# Reading the interface of a minibinder against Tery_0733

The target is Tery_0733, a bacterial protein of the UPF0102 family. Its binding site runs along one helix and takes in neighbouring strands and loops.

Target sequence: MSLDSSSKSTFISQKIDTGILGEELVAKWLNLEGWQILHRRWQCPWGELDIVATKTTSSLRDSSNYKFPILAFVEVKTRSRGNWDQDGLLAVTESKQAKLWKTAEIFLSDRPELVDYSCRFDVALVRCNYIRKNSQAQKKLSIEQQISELTVDIGNSVELAGYQLVLHNYIASAFIIHLD

The starting minibinder, 73 residues long: MTYGQRQGRLFADVMALPPEAKRLFFAVFRAFAEGGGTREAVERALEEAPSPEARRLASELMERYLDLDREAQ

The predicted pose of the binder on its target:
Amino acid sequence: MSLDSSSKSTFISQKIDTGILGEELVAKWLNLEGWQILHRRWQCPWGELDIVATKTTSSLRDSSNYKFPILAFVEVKTRSRGNWDQDGLLAVTESKQAKLWKTAEIFLSDRPELVDYSCRFDVALVRCNYIRKNSQAQKKLSIEQQISELTVDIGNSVELAGYQLVLHNYIASAFIIHLD
Amino acid sequence: MTYGQRQGRLFADVMALPPEAKRLFFAVFRAFAEGGGTREAVERALEEAPSPEARRLASELMERYLDLDREAQ
């Protein structure tokens, strides 16, 4: 029984940033899909990038062929309820897109080695719901251990830090240029 | 085209620039953002161009960015 620390447990469950949990889920999924995470929550005065990742063979001598590695700027949208279908596809407004372009341009200005990568902007949609006092197994593992043991697929439910999370959708190249 | 489509096309055109022009564009963009969003900051940064061709290409795309930035306000 967690009554002796109930006020603290309420504080703990309410204080966990579900956006951070969603980003952990997406970063783990990207790793499992063969991506290398370069940055998490990269910030500059004009904005922030949730996840910056590359997918490269890193083997490597292929860097000289005609196909450069992919550099993805991944925006993670985490919600506790609601329908993600159409709202998730429109979750990034034109104002936000412009801010992401600007922030990514600043990011690249300091990293000439990445400028030739095939850059794109992805959107990951995460559903995250609190699990009320139903998992004592959560107390046995640190958050890092919980993350290390996750198997994440799109649409499957996992538990992390007292929350149930689902990577609902991953939209590669969400800001597609040539629509017509 | 929509505003968002034009933003995306601009980014694609920037990423298709020759390497020197591309690096110059990002340096100019950074100077613009850090310099309070002024044309003076853009012009000063363009003085660091490694070649007249790089200057011309980066300047043309930066002007398109400035037009789009004005529309967003």
């Amino acid at each position: 029984m967690s009554l002796d620390s109930s006020s603290k447990s309420t504080f703990i469950s309410q204080k966990i940033d579900t956006g951070i949990l969603g980003e952990e889920l997406v970063a783990k999924w990207l790793n499992l899909e063969g991506w290398q995470i370069l940055h998490r929550r990269w910030q500059c005065p004009w904005g922030e990038l949730d996840i910056v990742a590359t997918k490269t063979t890193s083997s490597l001598r292929d860097s000289s062929n005609y196909k450069f590695p992919i550099l993805a700027f991944v925006e993670v949208k985490t919600r506790s309820r609601g329908n993600w279908d159409q709202d998730g596809l429109l979750a990034v407004t034109e104002s936000k897109q412009a801010k992401l372009w600007k922030t990514a341009e600043i990011f690249l200005s300091d990293r000439p080695e990445l400028v030739d990568y095939s850059c794109r902007f992805d959107v990951a949609l995460v559903r995250c719901n609190y699990i009320r006092k139903n998992s004592q197994a959560q107390k046995k593992l640190s958050i890092e251990q919980q993350i290390s043991e996750l198997t994440v697929d799109i649409g499957n439910s996992v538990e992390l830090a007292g929350y149930q999370l689902v990577l609902h959708n991953y939209i590669a190249s969400a800001f597609i240029i040539h629509l017509d | 085209m929509t505003y968002g489509q034009r933003q995306g096309r601009l980014f694609a055109d920037v990423m298709a620039l020759p390497p020197e022009a591309k690096r110059l564009f990002f340096a100019v963009f950074r100077a613009f953002a850090e310099g309070g969003g002024t044309r003076e900051a853009v012009e000063r940064a363009l003085e660091e161009a490694p070649s007249p061709e790089a200057r011309r290409l980066a300047s043309e795309l930066m002007e398109r960015y400035l037009d789009l930035d004005r529309e967003a306000q």

All structures and rankings here are computed, and no experiment supports them. Each design mutates the binder that ranks best so far, called the current lead.

## 1. K22E

K22, on binder helix 2, packs against target V115, hydrogen-bonds to its backbone and forms a salt bridge with D116. What does reversing the charge with K22E do?

The design ranks worse and has no reliable pose. Glutamate probably repels D116, and its side chain cannot donate that hydrogen bond.

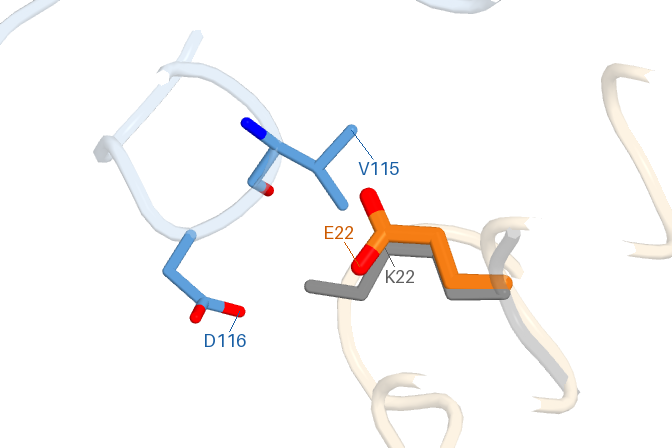
K22E overlaid on the earlier pose, with the old side chain gray, the new one orange and target V115 and D116 blue. The close-ups each come from a single predicted structure, whose polar contacts are dashed; the text counts only contacts that most of the models share.

## 2. F11R

On binder helix 1, F11 sits among target W101, E105, C119 and F121. How does F11R fare there?

The modelled interface deteriorates, leaving the binder's placement uncertain. Despite the acidic E105, this largely nonpolar pocket seems to disfavor a buried charge.

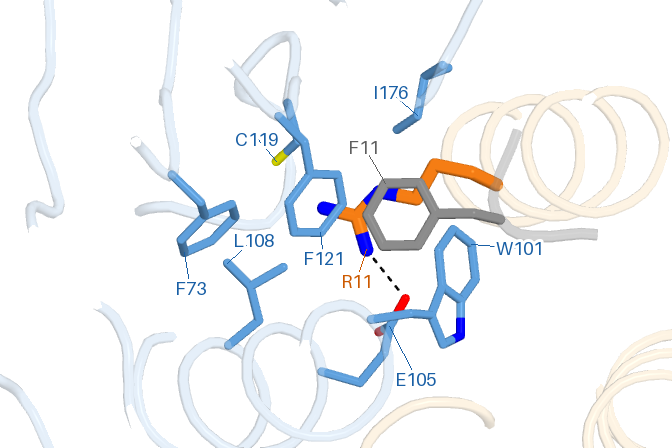
F11R among target W101, E105, C119 and F121.

## 3. F11M

What if F11M offers the same pocket a flexible, nonpolar side chain?

This design is inferior by the score, with no dependable pose. Hydrophobicity alone appears insufficient, perhaps because methionine lacks a broad ring.

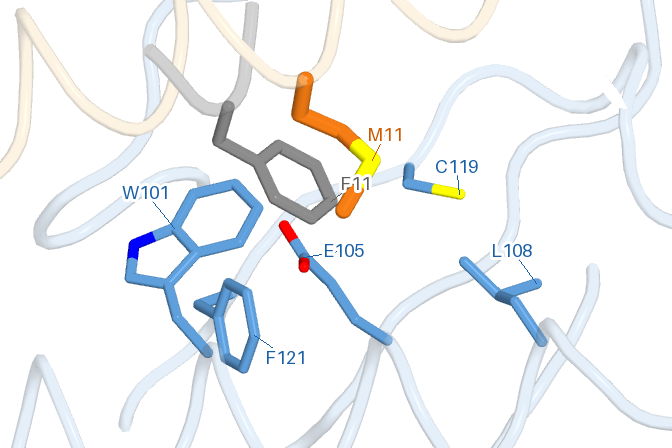
F11M beside target W101, L108 and F121.

## 4. R30Q

R30, on binder helix 2, packs against and hydrogen-bonds to target S109 while pairing with D110. Can the neutral, polar R30Q stand in?

The mutation is predicted to diminish binding, and no clear pose emerges. Glutamine may lack the reach or charge that suits this spot.

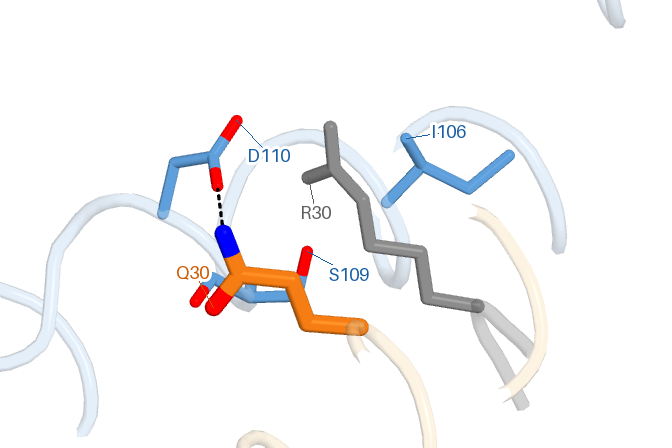
R30Q near target I106, S109 and D110.

## 5. G4N

G4, on binder helix 1, only grazes target E94. What follows when G4N adds a side chain?

The design ranks worse and cannot be placed with confidence. The faint original contact does not explain why.

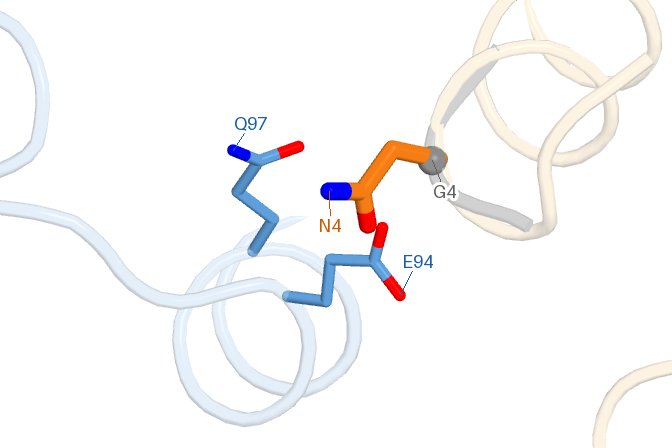
G4N overlaid on the earlier pose, near target E94 and Q97.

## 6. G8L

One turn along, binder G8 brushes target W101 and I177. How does G8L suit these nonpolar neighbours?

The modelled interface deteriorates, and the pose becomes doubtful. Glycine may permit a close approach that leucine obstructs.

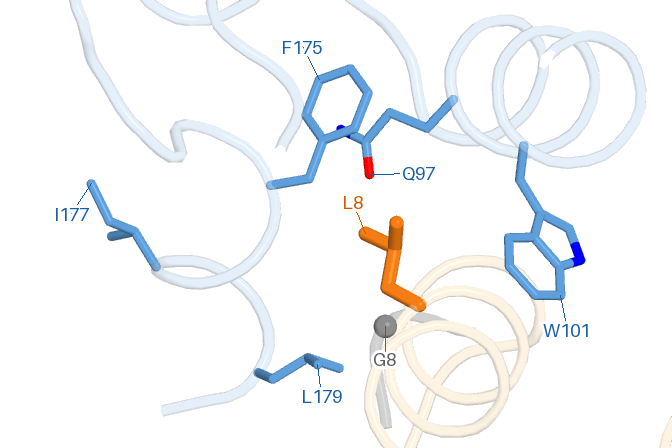
G8L beside target W101, I177 and L179.

## 7. F11W

Binder F11 still faces target W101, E105, C119 and F121. What does the larger ring system of F11W do?

The design ranks better and becomes the current lead. W11 keeps those contacts and adds target A104 and L108. Elsewhere, binder F29 gains target S109, while binder R9 loses target I177. Given the arginine and methionine results, a broad aromatic surface probably fills this pocket best.

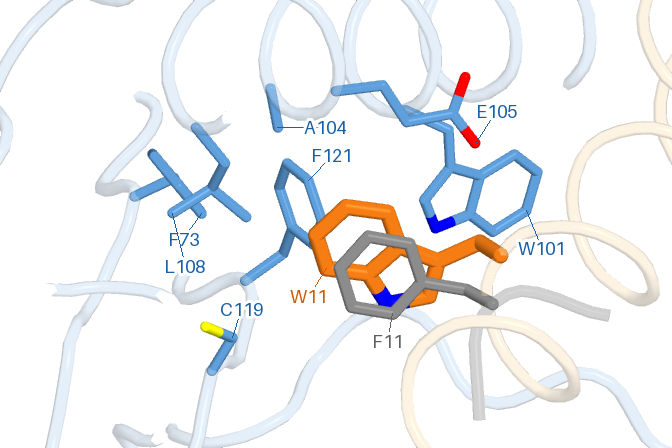
F11W among target W101, A104, L108 and F121.

## 8. D69I

D69, on binder helix 4, forms a salt bridge with target K102. What happens with the branched, nonpolar D69I?

This design ranks far worse, without a trustworthy pose. Losing the charge pair is a likely cause.

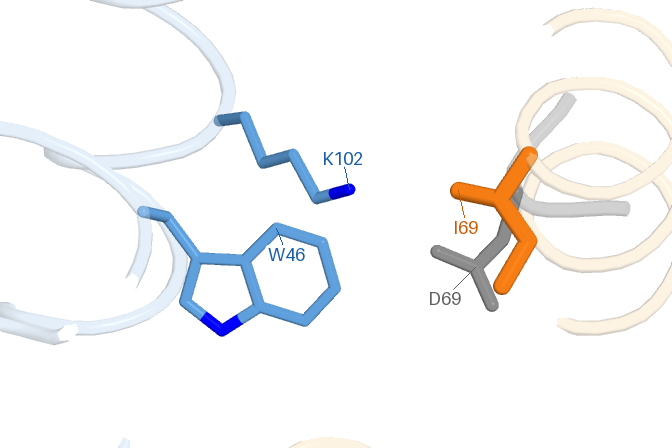
D69I overlaid on the earlier pose, near target W46 and K102.

## 9. D69F

Can the aromatic ring of D69F replace that salt bridge to target K102?

The result is inferior by the score, and F69 makes no consistent target contact. Both substitutions suggest that this position favors a charged partner for the lysine over nonpolar bulk.

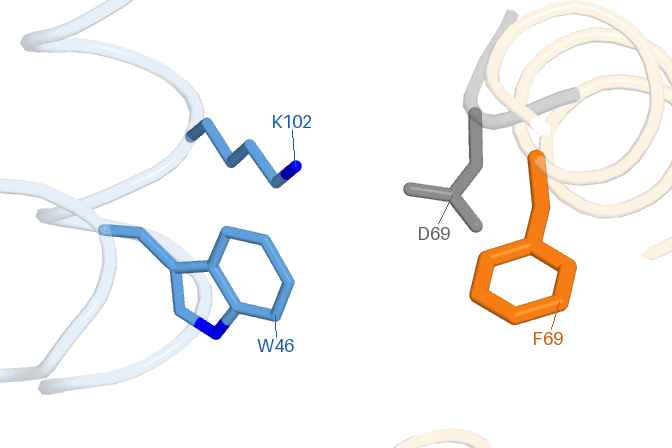
D69F with target W46 and K102.

## 10. R30I

In the current lead, binder R30 rests on target S109 and pairs with D110. How does R30I compare?

Predicted binding diminishes sharply, and the placement is unreliable. As with glutamine, a shorter, uncharged side chain seems a poor match for this polar patch.

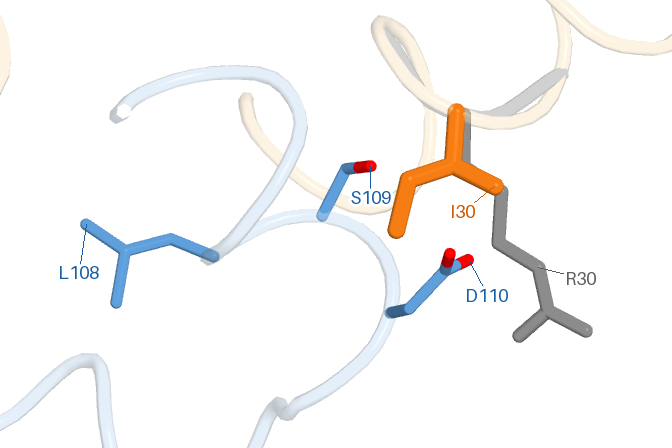
R30I overlaid on the earlier pose, beside target S109 and D110.

## 11. Y65F

Y65, on binder helix 4, leans against target K102. Does removing its hydroxyl with Y65F matter?

The modelled interface improves, so Y65F joins F11W in the current lead. F65 still touches K102, leaving the gain unexplained by contacts. Possibly the hydroxyl is costly to shield from water.

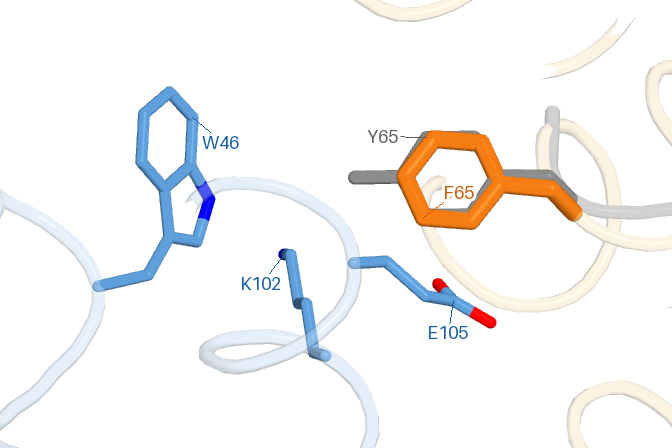
Y65F near target W46, K102 and E105.

## 12. F26D

F26, on binder helix 2, covers target E105, L108, S109 and V115. What is the effect of F26D?

The design is far inferior by the score and finds no convincing pose. Aspartate probably leaves L108 and V115 uncovered while bringing negative charge close to E105.

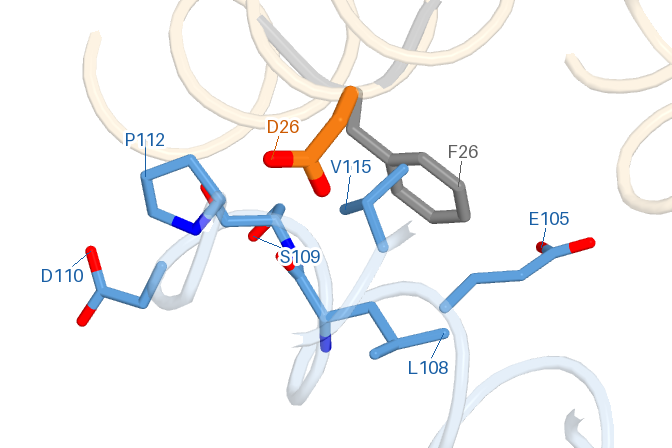
F26D overlaid on the earlier pose, among target E105, L108, S109 and V115.

## 13. F32W

F32, further along binder helix 2, has no persistent contact with the target. What does enlarging it with F32W change?

The ranking is essentially unchanged, and the current lead keeps F32. W32 does reach target W46, so an extra contact need not mean a better design.

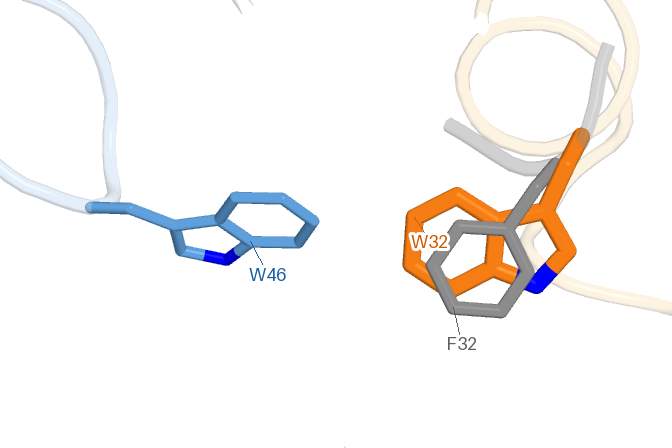
F32W beside target W46.

## 14. W11R

Binder W11 now touches target F73, W101, A104, E105, L108, C119 and F121. How does the pocket take W11R in this background?

The modelled interface deteriorates greatly, with no settled pose. As with F11R, the likely cost is lost aromatic packing combined with a buried charge.

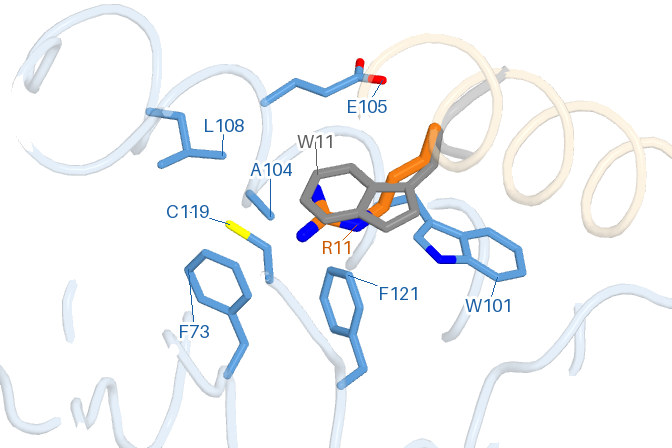
W11R overlaid on the earlier pose, among target F73, W101, L108 and F121.

## 15. Y3W

Y3, early in binder helix 1, lies against target A98. What does a bigger aromatic, Y3W, bring?

It ranks worse. W3 still touches only A98, while binder Q7 gains target W101 and binder F29 loses target S109. The extra bulk may shift how the binder sits.

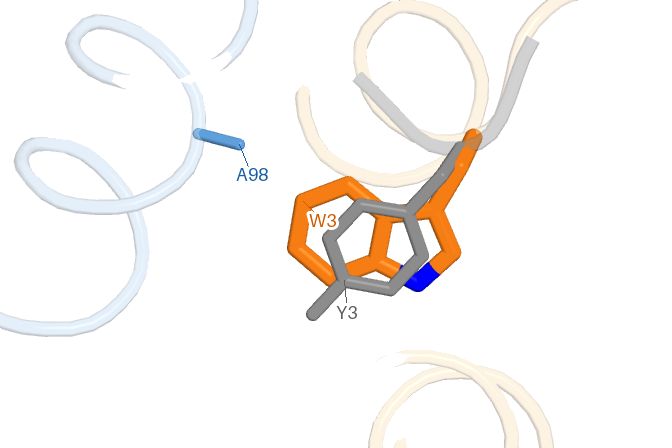
Y3W next to target A98.

## 16. Q7F

Q7, on the same binder helix, also contacts target A98. How does swapping its amide for a ring with Q7F turn out?

The mutation is predicted to diminish binding, although F7 keeps A98 and adds target W101. These contacts offer no explanation for the drop.

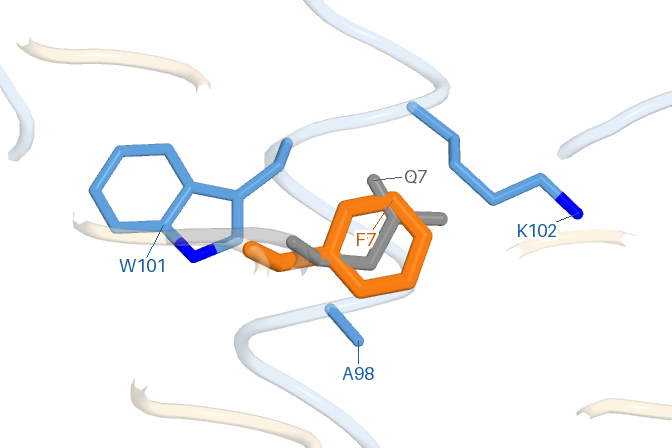
Q7F near target A98, W101 and K102.

## 17. F29L

F29, on binder helix 2, meets target E105, I106 and S109. What comes of the smaller, aliphatic F29L?

The design ranks far better and becomes the current lead. L29 keeps the same partners. Binder A33 now touches target W46, and binder D69 hydrogen-bonds to W46 and packs against target K102. In exchange, binder W11 loses target F73, binder M15 loses target C119, and binder R30 loses its salt bridge to target D110. Leucine may let the binder settle closer to W46.

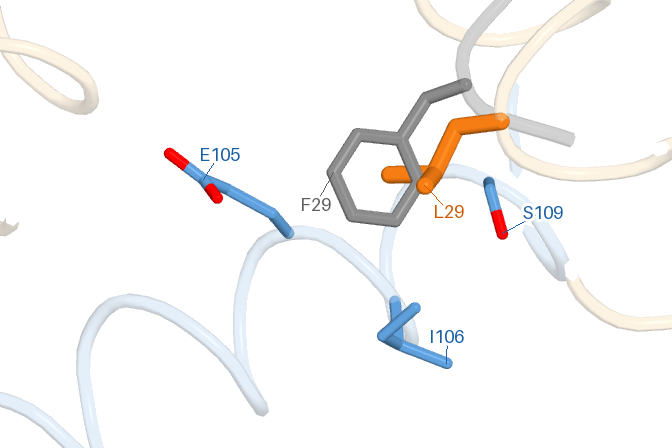
F29L beside target E105, I106 and S109.

## What this target wants

The best design overall is F11W/F29L/Y65F, which ranks far better than the start and has a confidently predicted interface.

Its sequence: MTYGQRQGRLWADVMALPPEAKRLFFAVLRAFAEGGGTREAVERALEEAPSPEARRLASELMERFLDLDREAQ

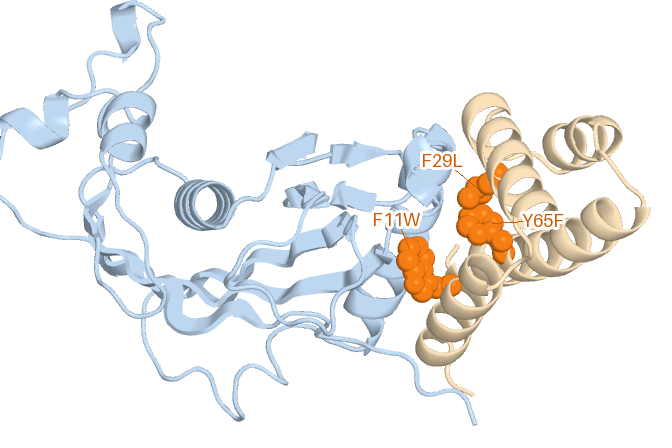
The final complex, with the target pale blue, the binder pale orange and the F11W/F29L/Y65F side chains as orange spheres.

The predictions favor a large aromatic at binder position 11, with tryptophan the best tried in the pocket around target W101, L108 and F121. Along binder helix 2 they favor phenylalanine at 26 and the more compact leucine at 29. At binder position 65, phenylalanine is preferred to tyrosine against target K102.

Around this core, the predictions favor keeping the binder's charged residues: K22 facing target V115 and D116, R30 beside target S109, and D69 reaching target W46 and K102. They argue against charge at binder positions 11 and 26, an acid at 22, and the uncharged replacements tried at 30 and 69. Added bulk at 3, 4, 7 and 8 is also best avoided, since each enlargement tried there ranks worse, even when it makes a new contact.